Side-chain swaps in an antibody Fv directed at a Streptomyces MbtH protein

The site considered here, on an MbtH family NRPS accessory protein from Streptomyces, mixes aromatic and aliphatic side chains with charged ones across strands, loops and helices. The chemical problem for a binder is to cover the nonpolar surface without stripping water from polar groups that it cannot partner.

The target sequence is: MTDTPTDDQRMRVLINDEEQHAIVPEDFPAPAGWQESGFAGGVDACERWVEEHWPDIRPRSVREAIAAARTGTTGTI

The starting Fv is: VH: QVQLQESGPGLVKPSETLSLTCAVSGYSISSGGDWGWIRQPPGKGLEWIGSIIFPAIPSYNPSLKSRVTISVDTSKNQFSLKLSSVTAADTAVYYCAGSLGFGTPFDNWGQGTLVTVSS VL: QSVLTQPPSVSAAPGQKVTISCSGSSSNMEKDVVSWYQQLPGTAPKLLIYDDLLRASGIPDRFSGSKSGTSATLGITGLQTGDEADYYCGTLSRKRRTVFGGGTKLEIK

The predicted pose of the binder on its target:
Amino acid sequence: MTDTPTDDQRMRVLINDEEQHAIVPEDFPAPAGWQESGFAGGVDACERWVEEHWPDIRPRSVREAIAAARTGTTGTI
Amino acid sequence: QVQLQESGPGLVKPSETLSLTCAVSGYSISSGGDWGWIRQPPGKGLEWIGSIIFPAIPSYNPSLKSRVTISVDTSKNQFSLKLSSVTAADTAVYYCAGSLGFGTPFDNWGQGTLVTVSS
Amino acid sequence: QSVLTQPPSVSAAPGQKVTISCSGSSSNMEKDVVSWYQQLPGTAPKLLIYDDLLRASGIPDRFSGSKSGTSATLGITGLQTGDEADYYCGTLSRKRRTVFGGGTKLEIK
Repeated sequence: MTDTPTDDQRMRVLINDEEQHAIVPEDFPAPAGWQESGFAGGVDACERWVEEHWPDIRPRSVREAIAAARTGTTGTI
Repeated sequence: QVQLQESGPGLVKPSETLSLTCAVSGYSISSGGDWGWIRQPPGKGLEWIGSIIFPAIPSYNPSLKSRVTISVDTSKNQFSLKLSSVTAADTAVYYCAGSLGFGTPFDNWGQGTLVTVSS
Repeated sequence: QSVLTQPPSVSAAPGQKVTISCSGSSSNMEKDVVSWYQQLPGTAPKLLIYDDLLRASGIPDRFSGSKSGTSATLGITGLQTGDEADYYCGTLSRKRRTVFGGGTKLEIK
């Protein structure tokens, strides 16, 4: 019944140090390790914003390790 | 040392609602996370039922979503599954699972509980 | 929605290596991250690999994961009799939707 937030519910996008993204209610305190992106809106707007700004959902450290391996530099775990 | 434990009736009659609870210890659900239910019919593979990113966003398997509700009770540090209108096809081992990192898959699982749907 | 396809079974002798494949589609496998789970008989699944290639805590480096295009692979080297289990791939989307493959039974000689 209330399984999915409506477009009227105000949400915001949080980002962590691994550049992972989460959509939470606008008034929910950010958990430890998460910071405001500066974007807020309805759920559909937040989903579109996240899709645009988070094209590779692997953690930043993983993406950097893959990039290092392509240049012949051994990446970290 | 996060631990998850399923509880609920092991036998449910057809057309009734299957109701399970997962108790979480070693981590507060109110701190966030992704809390989910997965089932496995006897001798078959895993099927994701759905999950909820506390505090907000449920996500459900499209094939089940009309019958599924997942909810959180922060005062008891528990999350729950309700699956309505069950049939024999819903007989399975039901697992609860948790992910403490947003975007991380389920890294903590309960031991599973068999629910049989039978008259 | 695309089904993740795994071979029903694979087998190898102790000490050898094996790979288990997981095939999806360009619309989900390429955009989603892949995880791998081990399910020993009578137990809950255990996470082995996540985010395509990262090992979960406590998982030895003889387990490895990779993804290319619409296909992902779990590699296991130095096979031990205790590795006999069912192995599942799974995808996780940005919207937190999870899909599991059909599972692969690994038989050790």

All structures and outcomes here come from computed predictions of the interface, not from measurement. Binder residues carry the label VH or VL, and numbering is sequential along each chain. Each trial is compared with the parent, meaning the best design up to that point.

In trial 1, the variant carrying VH F102L and VL L54F is predicted to lose affinity. In the parent, VH F102 in CDR-H3 lies against target A22, P31 and W34 and makes a backbone hydrogen bond to target Q20, while VL L54 in CDR-L2 touches target V62. The variant cannot be placed reliably. Leucine may cover the proline and tryptophan less well than a flat ring does, but either swap could be responsible, and neither is kept.

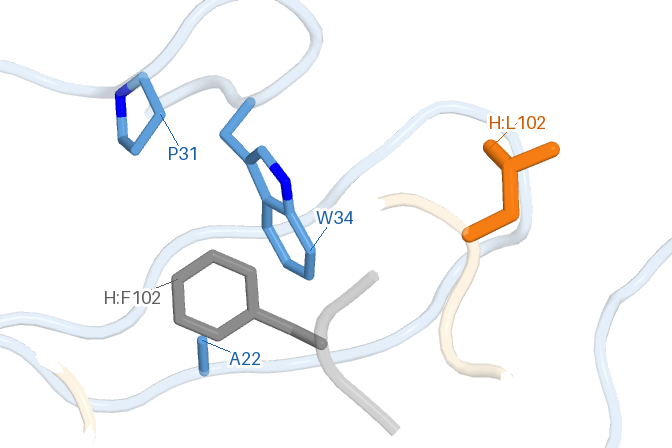
VH F102L is overlaid on the parent pose near target A22, P31 and W34, with the old side chain gray, the new one orange and target residues blue. The close-ups each come from a single predicted structure, whose polar contacts are dashed; only those that persist from model to model count as bonds in the text.

In trial 2, VL R94Y is expected to come out behind the parent. VL R94 in CDR-L3 rests on target V50, E51, W54 and I57 and hydrogen bonds to the backbone of target W54 and P55. The tyrosine variant yields no dependable pose. Tyrosine may fail to make up for those bonds in this particular parent, which is retained.

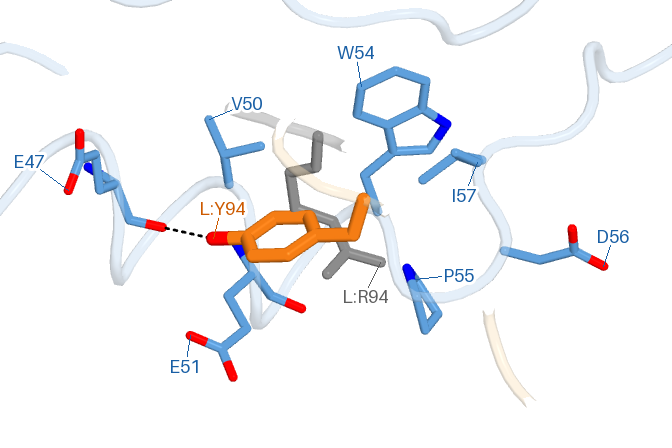
VL R94Y is shown with target E47, V50, E51, W54 and I57.

In trial 3, when VH P55F and VL L92M are introduced, predicted binding improves. In CDR-H2, VH P55 contacts target P25 and F28, whereas the phenylalanine contacts only F28. VL residue 92 in CDR-L3 merely grazes target I57 before and after. Elsewhere, VH F54 gains contact with target A22 and VH F102 with target Q20, while VH I57 leaves target P5 and VL L53 leaves target V62. Aromatic packing or a loop freed from proline's constraint may help, but neither swap can be credited alone. Both are carried forward.

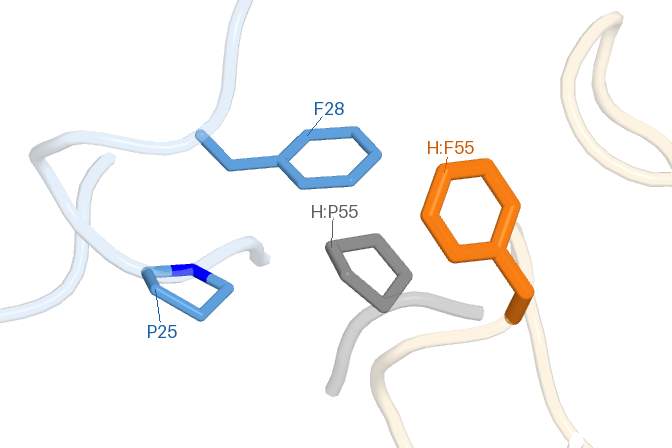
VH P55F is shown with target P25 and F28.

In trial 4, modelling suggests that VH F54I with VH I57D greatly hinders recognition of the target. Both CDR-H2 positions meet nonpolar surface in the parent: VH F54 sits among target A22, F28, P31 and W34, and VH I57 lies on target I23 and V24. No trustworthy pose emerges for the variant. Removing a ring and bringing a carboxylate to this surface could each be costly, and the pair is dropped.

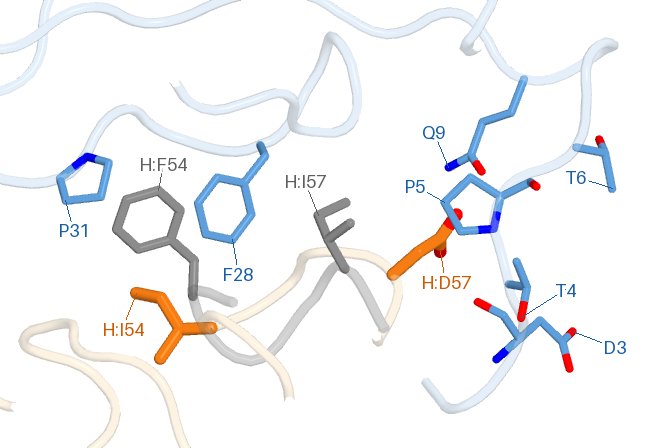
VH F54I and I57D are overlaid on the parent pose near target D3, T4, P5, F28 and P31.

In trial 5, the VH F54Y variant loses predicted affinity. Where phenylalanine engages target A22, F28, P31 and W34, tyrosine only brushes P31. The neighbouring VH F55 picks up target V24, P31 and W34, apparently without compensating fully. The only addition is a hydroxyl, which suggests that this patch tolerates little extra length or polarity. VH F54 stays.

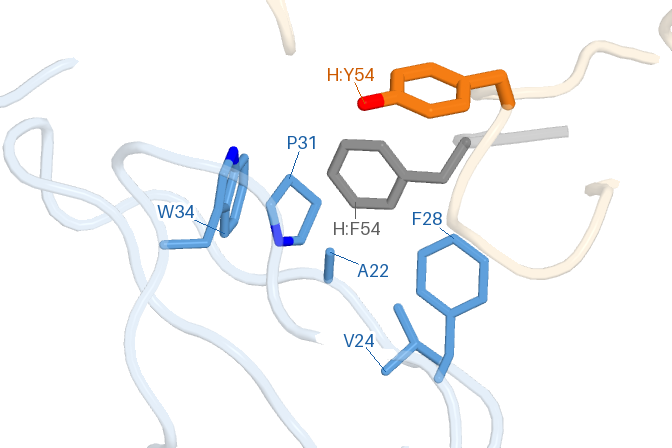
VH F54Y is shown with target A22, V24, F28, P31 and W34.

In trial 6, VH F54R with VH I57V is expected to fall behind the parent. The arginine leaves the nonpolar patch for a salt bridge with target D3, and the valine just reaches target P5 instead of lying on I23 and V24. VH F102 gains target P31 but loses its packing and hydrogen bond with target Q20, while VL D52 and L53 gain packing on target R58 and V62, respectively. The new contacts seem a poor exchange for the old, and neither swap is kept.

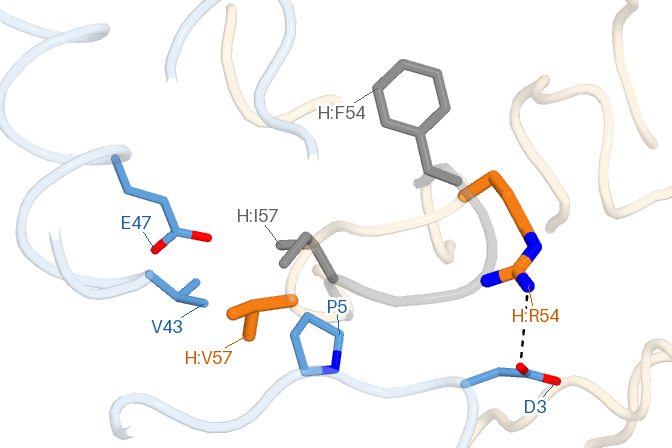
VH F54R and I57V are shown near target D3, P5, V43 and E47, with the parent overlaid on the variant pose.

In trial 7, introducing VL L53F and VL R94P severely weakens predicted binding. In the parent, VL L53 in CDR-L2 touches target I66, and VL R94 lies along target E51, W54 and I57 while bonding to the target backbone. The variant's placement is uncertain. Proline lacks arginine's reach and hydrogen bond donors and may distort CDR-L3, though the bulkier VL F53 could also contribute. The parent stands.

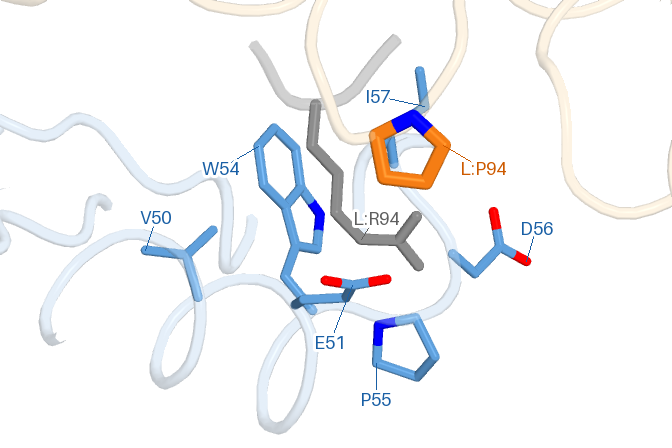
VL R94P is shown with target V50, E51, W54, P55 and I57.

In trial 8, the model suggests that VL D52P with VL R96K strongly hinders recognition. VL D52 in CDR-L2 forms a salt bridge with target R58, whereas VL R96 in CDR-L3 only skims target H21 and W54. The variant has no reliable pose to inspect. Loss of the carboxylate, together with a proline in the loop, is a plausible cause, but the two swaps are not separated. Both are discarded.

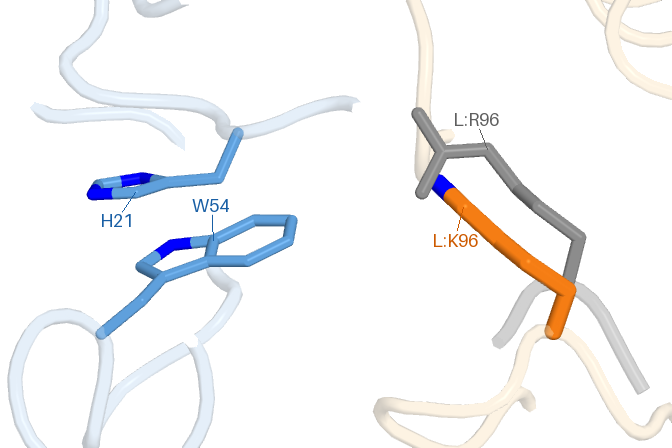
VL R96K is shown with target H21 and W54.

In trial 9, the variant with VH F54W and VL R94L loses much of its predicted affinity, and its position on the target is unresolved. Tryptophan may be too large for the space that VH F54 fills among target A22, F28, P31 and W34. A leucine side chain, for its part, cannot replace the hydrogen bonds from VL R94 to target W54 and P55. Either could account for the loss, and the parent is unchanged.

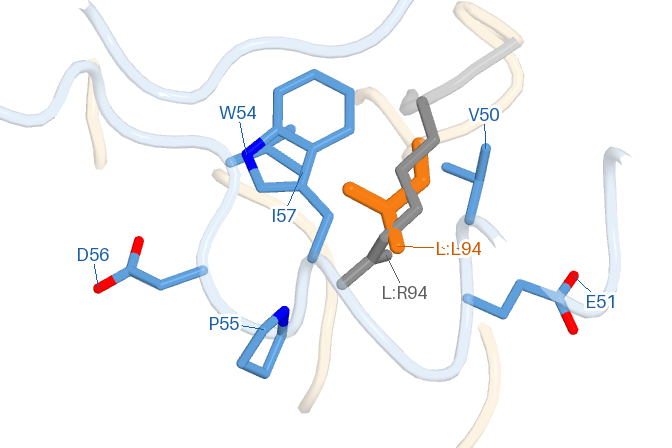
VL R94L is shown with target V50, E51, W54, P55 and I57.

In trial 10, VH F54R alone is expected to trail the parent. Close packing against target A22, F28, P31 and W34 gives way to glancing contact with target A22 and V24. The swap is therefore unfavourable even without VH I57V, probably because a flexible, charged side chain suits this nonpolar patch poorly. It is not kept.

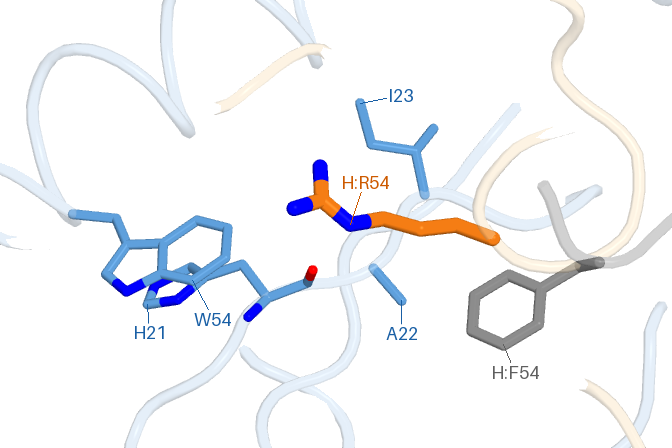
VH F54R is shown near target H21, A22, I23 and W54, with the parent overlaid on the variant pose.

In trial 11, when VL L53Q and VL R94K are introduced, modelled binding is greatly weakened. Glutamine makes only marginal contact with target I66, on which leucine rests. Lysine keeps target E51 and I57 and bonds to the E51 backbone, but gives up packing on target W54 and the bonds to the W54 and P55 backbone. VH P58 also loses target T4. Preserving the positive charge is not enough in this pair, perhaps because nonpolar contact is lost at both positions. The parent is retained.

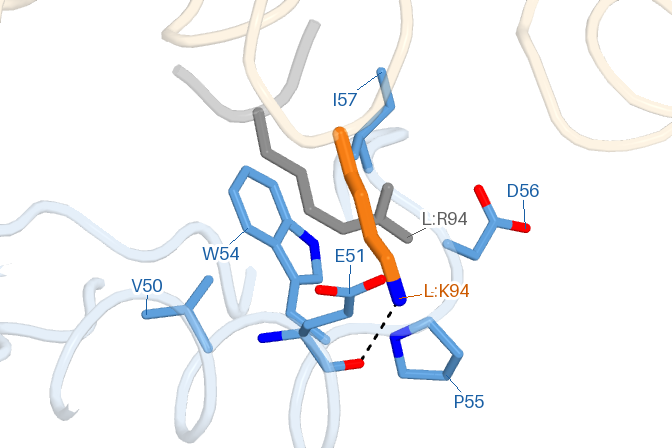
VL R94K is shown with target V50, E51, W54, P55 and I57.

In trial 12, modelling suggests that VH F102I with VL V33D sharply impairs recognition. In the parent, VH F102 contacts target Q20 and W34, and VL V33 in CDR-L1 contacts target I57 and R58. The variant gives no credible pose. Although aspartate might pair with target R58, it would also put a charge beside target I57, and a branched isoleucine may fit target W34 less well than a ring. Neither swap is adopted.

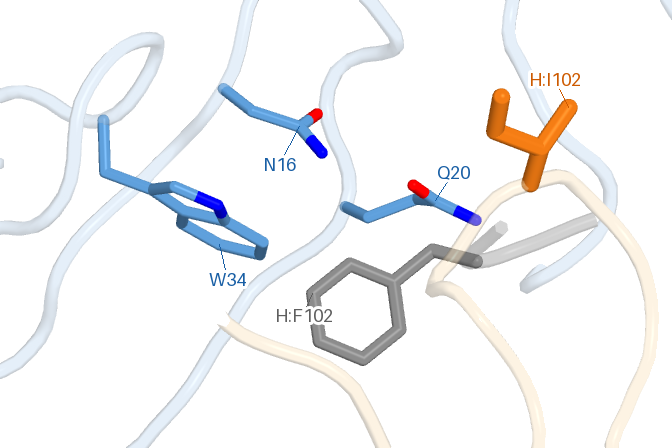
VH F102I is overlaid on the parent pose near target N16, Q20 and W34.

In trial 13, the VL R94Y variant gains predicted affinity. Tyrosine keeps the arginine's contacts with target E51, W54 and I57, adds target V50, and trades the bonds to the W54 and P55 backbone for a hydrogen bond to target E51. The pose shifts: VH I57 moves from target I23 to F28, VH K65 hydrogen bonds to target T4 as VH P58 leaves it, and VL D51 meets target R58. A ring bearing a hydroxyl plausibly suits this mixed surface. The same swap fares worse in trial 2, whose parent lacks only VH P55F and VL L92M, so its benefit appears to depend on one or both of them. VL R94Y is carried forward.

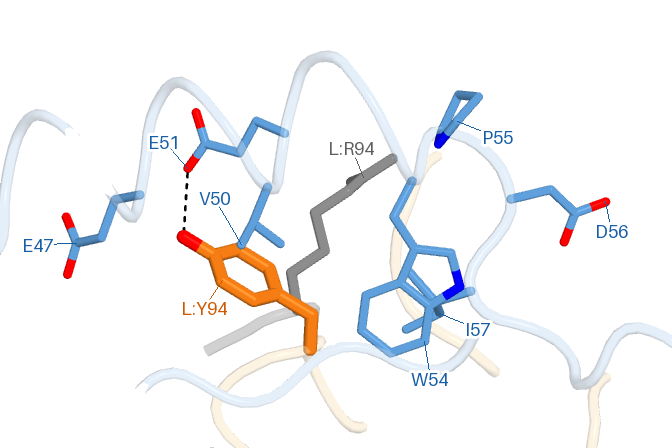
VL R94Y is shown with target E47, V50, E51, W54 and I57.

In trial 14, VH F54N with VH G103R is expected to come out far behind the parent. Of the phenylalanine's partners, target A22, V24, F28, P31 and W34, asparagine keeps only F28. In CDR-H3, VH G103 scarcely reaches target Q20, whereas arginine touches target N16, forms a salt bridge with D17 and makes a backbone hydrogen bond to Q20. As the pose shifts, VH A56 and I57 leave target F28 for P25 and M11, respectively, VH F102 gains target P31, and VH K65 loses its bond to target T4. The added polar contacts seem unable to offset the lost aromatic packing, and both swaps are dropped.

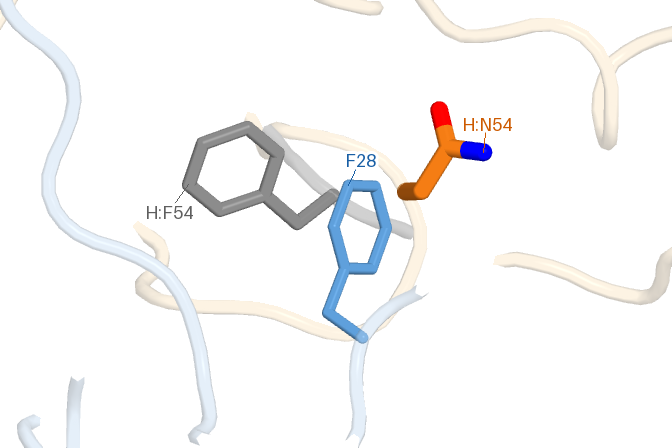
VH F54N is shown near target F28, with the parent overlaid on the variant pose.

In trial 15, introducing VH T104N and VH F106L improves predicted binding. Neither CDR-H3 position touches the target consistently before or after, and elsewhere VL D51 loses its contact with target R58. The contacts do not explain the gain, although an indirect effect on loop shape is possible. Both swaps are kept.

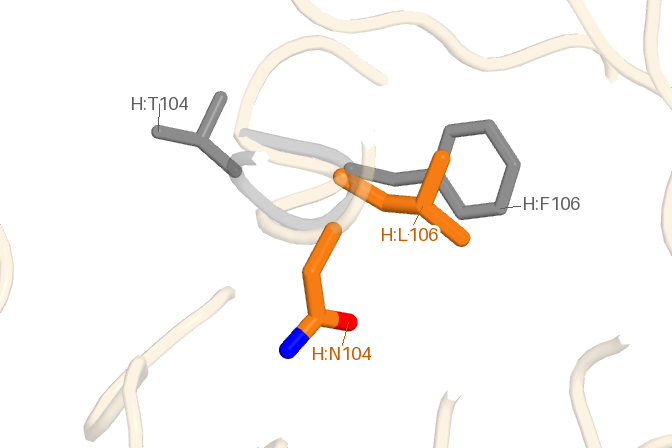
VH T104N and F106L are shown, with no target residue close enough to be drawn.

The best design overall carries VH P55F, T104N and F106L with VL L92M and R94Y. It is predicted to bind far better than the starting Fv, and its interface is modelled with confidence.

Its sequence is: VH: QVQLQESGPGLVKPSETLSLTCAVSGYSISSGGDWGWIRQPPGKGLEWIGSIIFFAIPSYNPSLKSRVTISVDTSKNQFSLKLSSVTAADTAVYYCAGSLGFGNPLDNWGQGTLVTVSS VL: QSVLTQPPSVSAAPGQKVTISCSGSSSNMEKDVVSWYQQLPGTAPKLLIYDDLLRASGIPDRFSGSKSGTSATLGITGLQTGDEADYYCGTMSYKRRTVFGGGTKLEIK

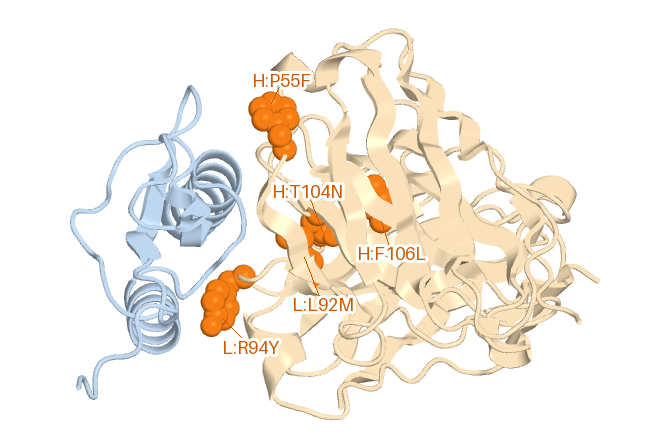
The final complex is shown with the target pale blue, the binder pale orange and the side chains that differ from the start as orange spheres.

The predictions favour a binder built around three aromatic side chains. VH F54 covers target A22, V24, F28, P31 and W34, and every variant that replaces it fares worse, with tyrosine and arginine each tested alone. VH F102 lies on target Q20, A22 and W34, although the preference for its ring rests only on paired swaps. VL Y94 spans target E47, V50, E51 and W54 and hydrogen bonds to E51, and it is favoured over arginine once VH F55 and VL M92 are present. VH N104 and L106 are favoured as a pair despite making no steady contact.

Around these rings, the favoured design sets aliphatic side chains against the target: VH A56 and I57 on target F28, VL V33 on target I57 and R58, VL L53 on target I66 and VL L54 on target V62. VL D51 rests on target P59, and salt bridges join VL D52 to target R58 and VL K95 to target E47. The predictions argue against charge or added polarity at VH 54, even when a new salt bridge forms. Less certainly, because the evidence comes from pairs, they also argue against polar replacements for the aliphatic contacts, proline at VL 52, and proline, leucine or lysine at VL 94.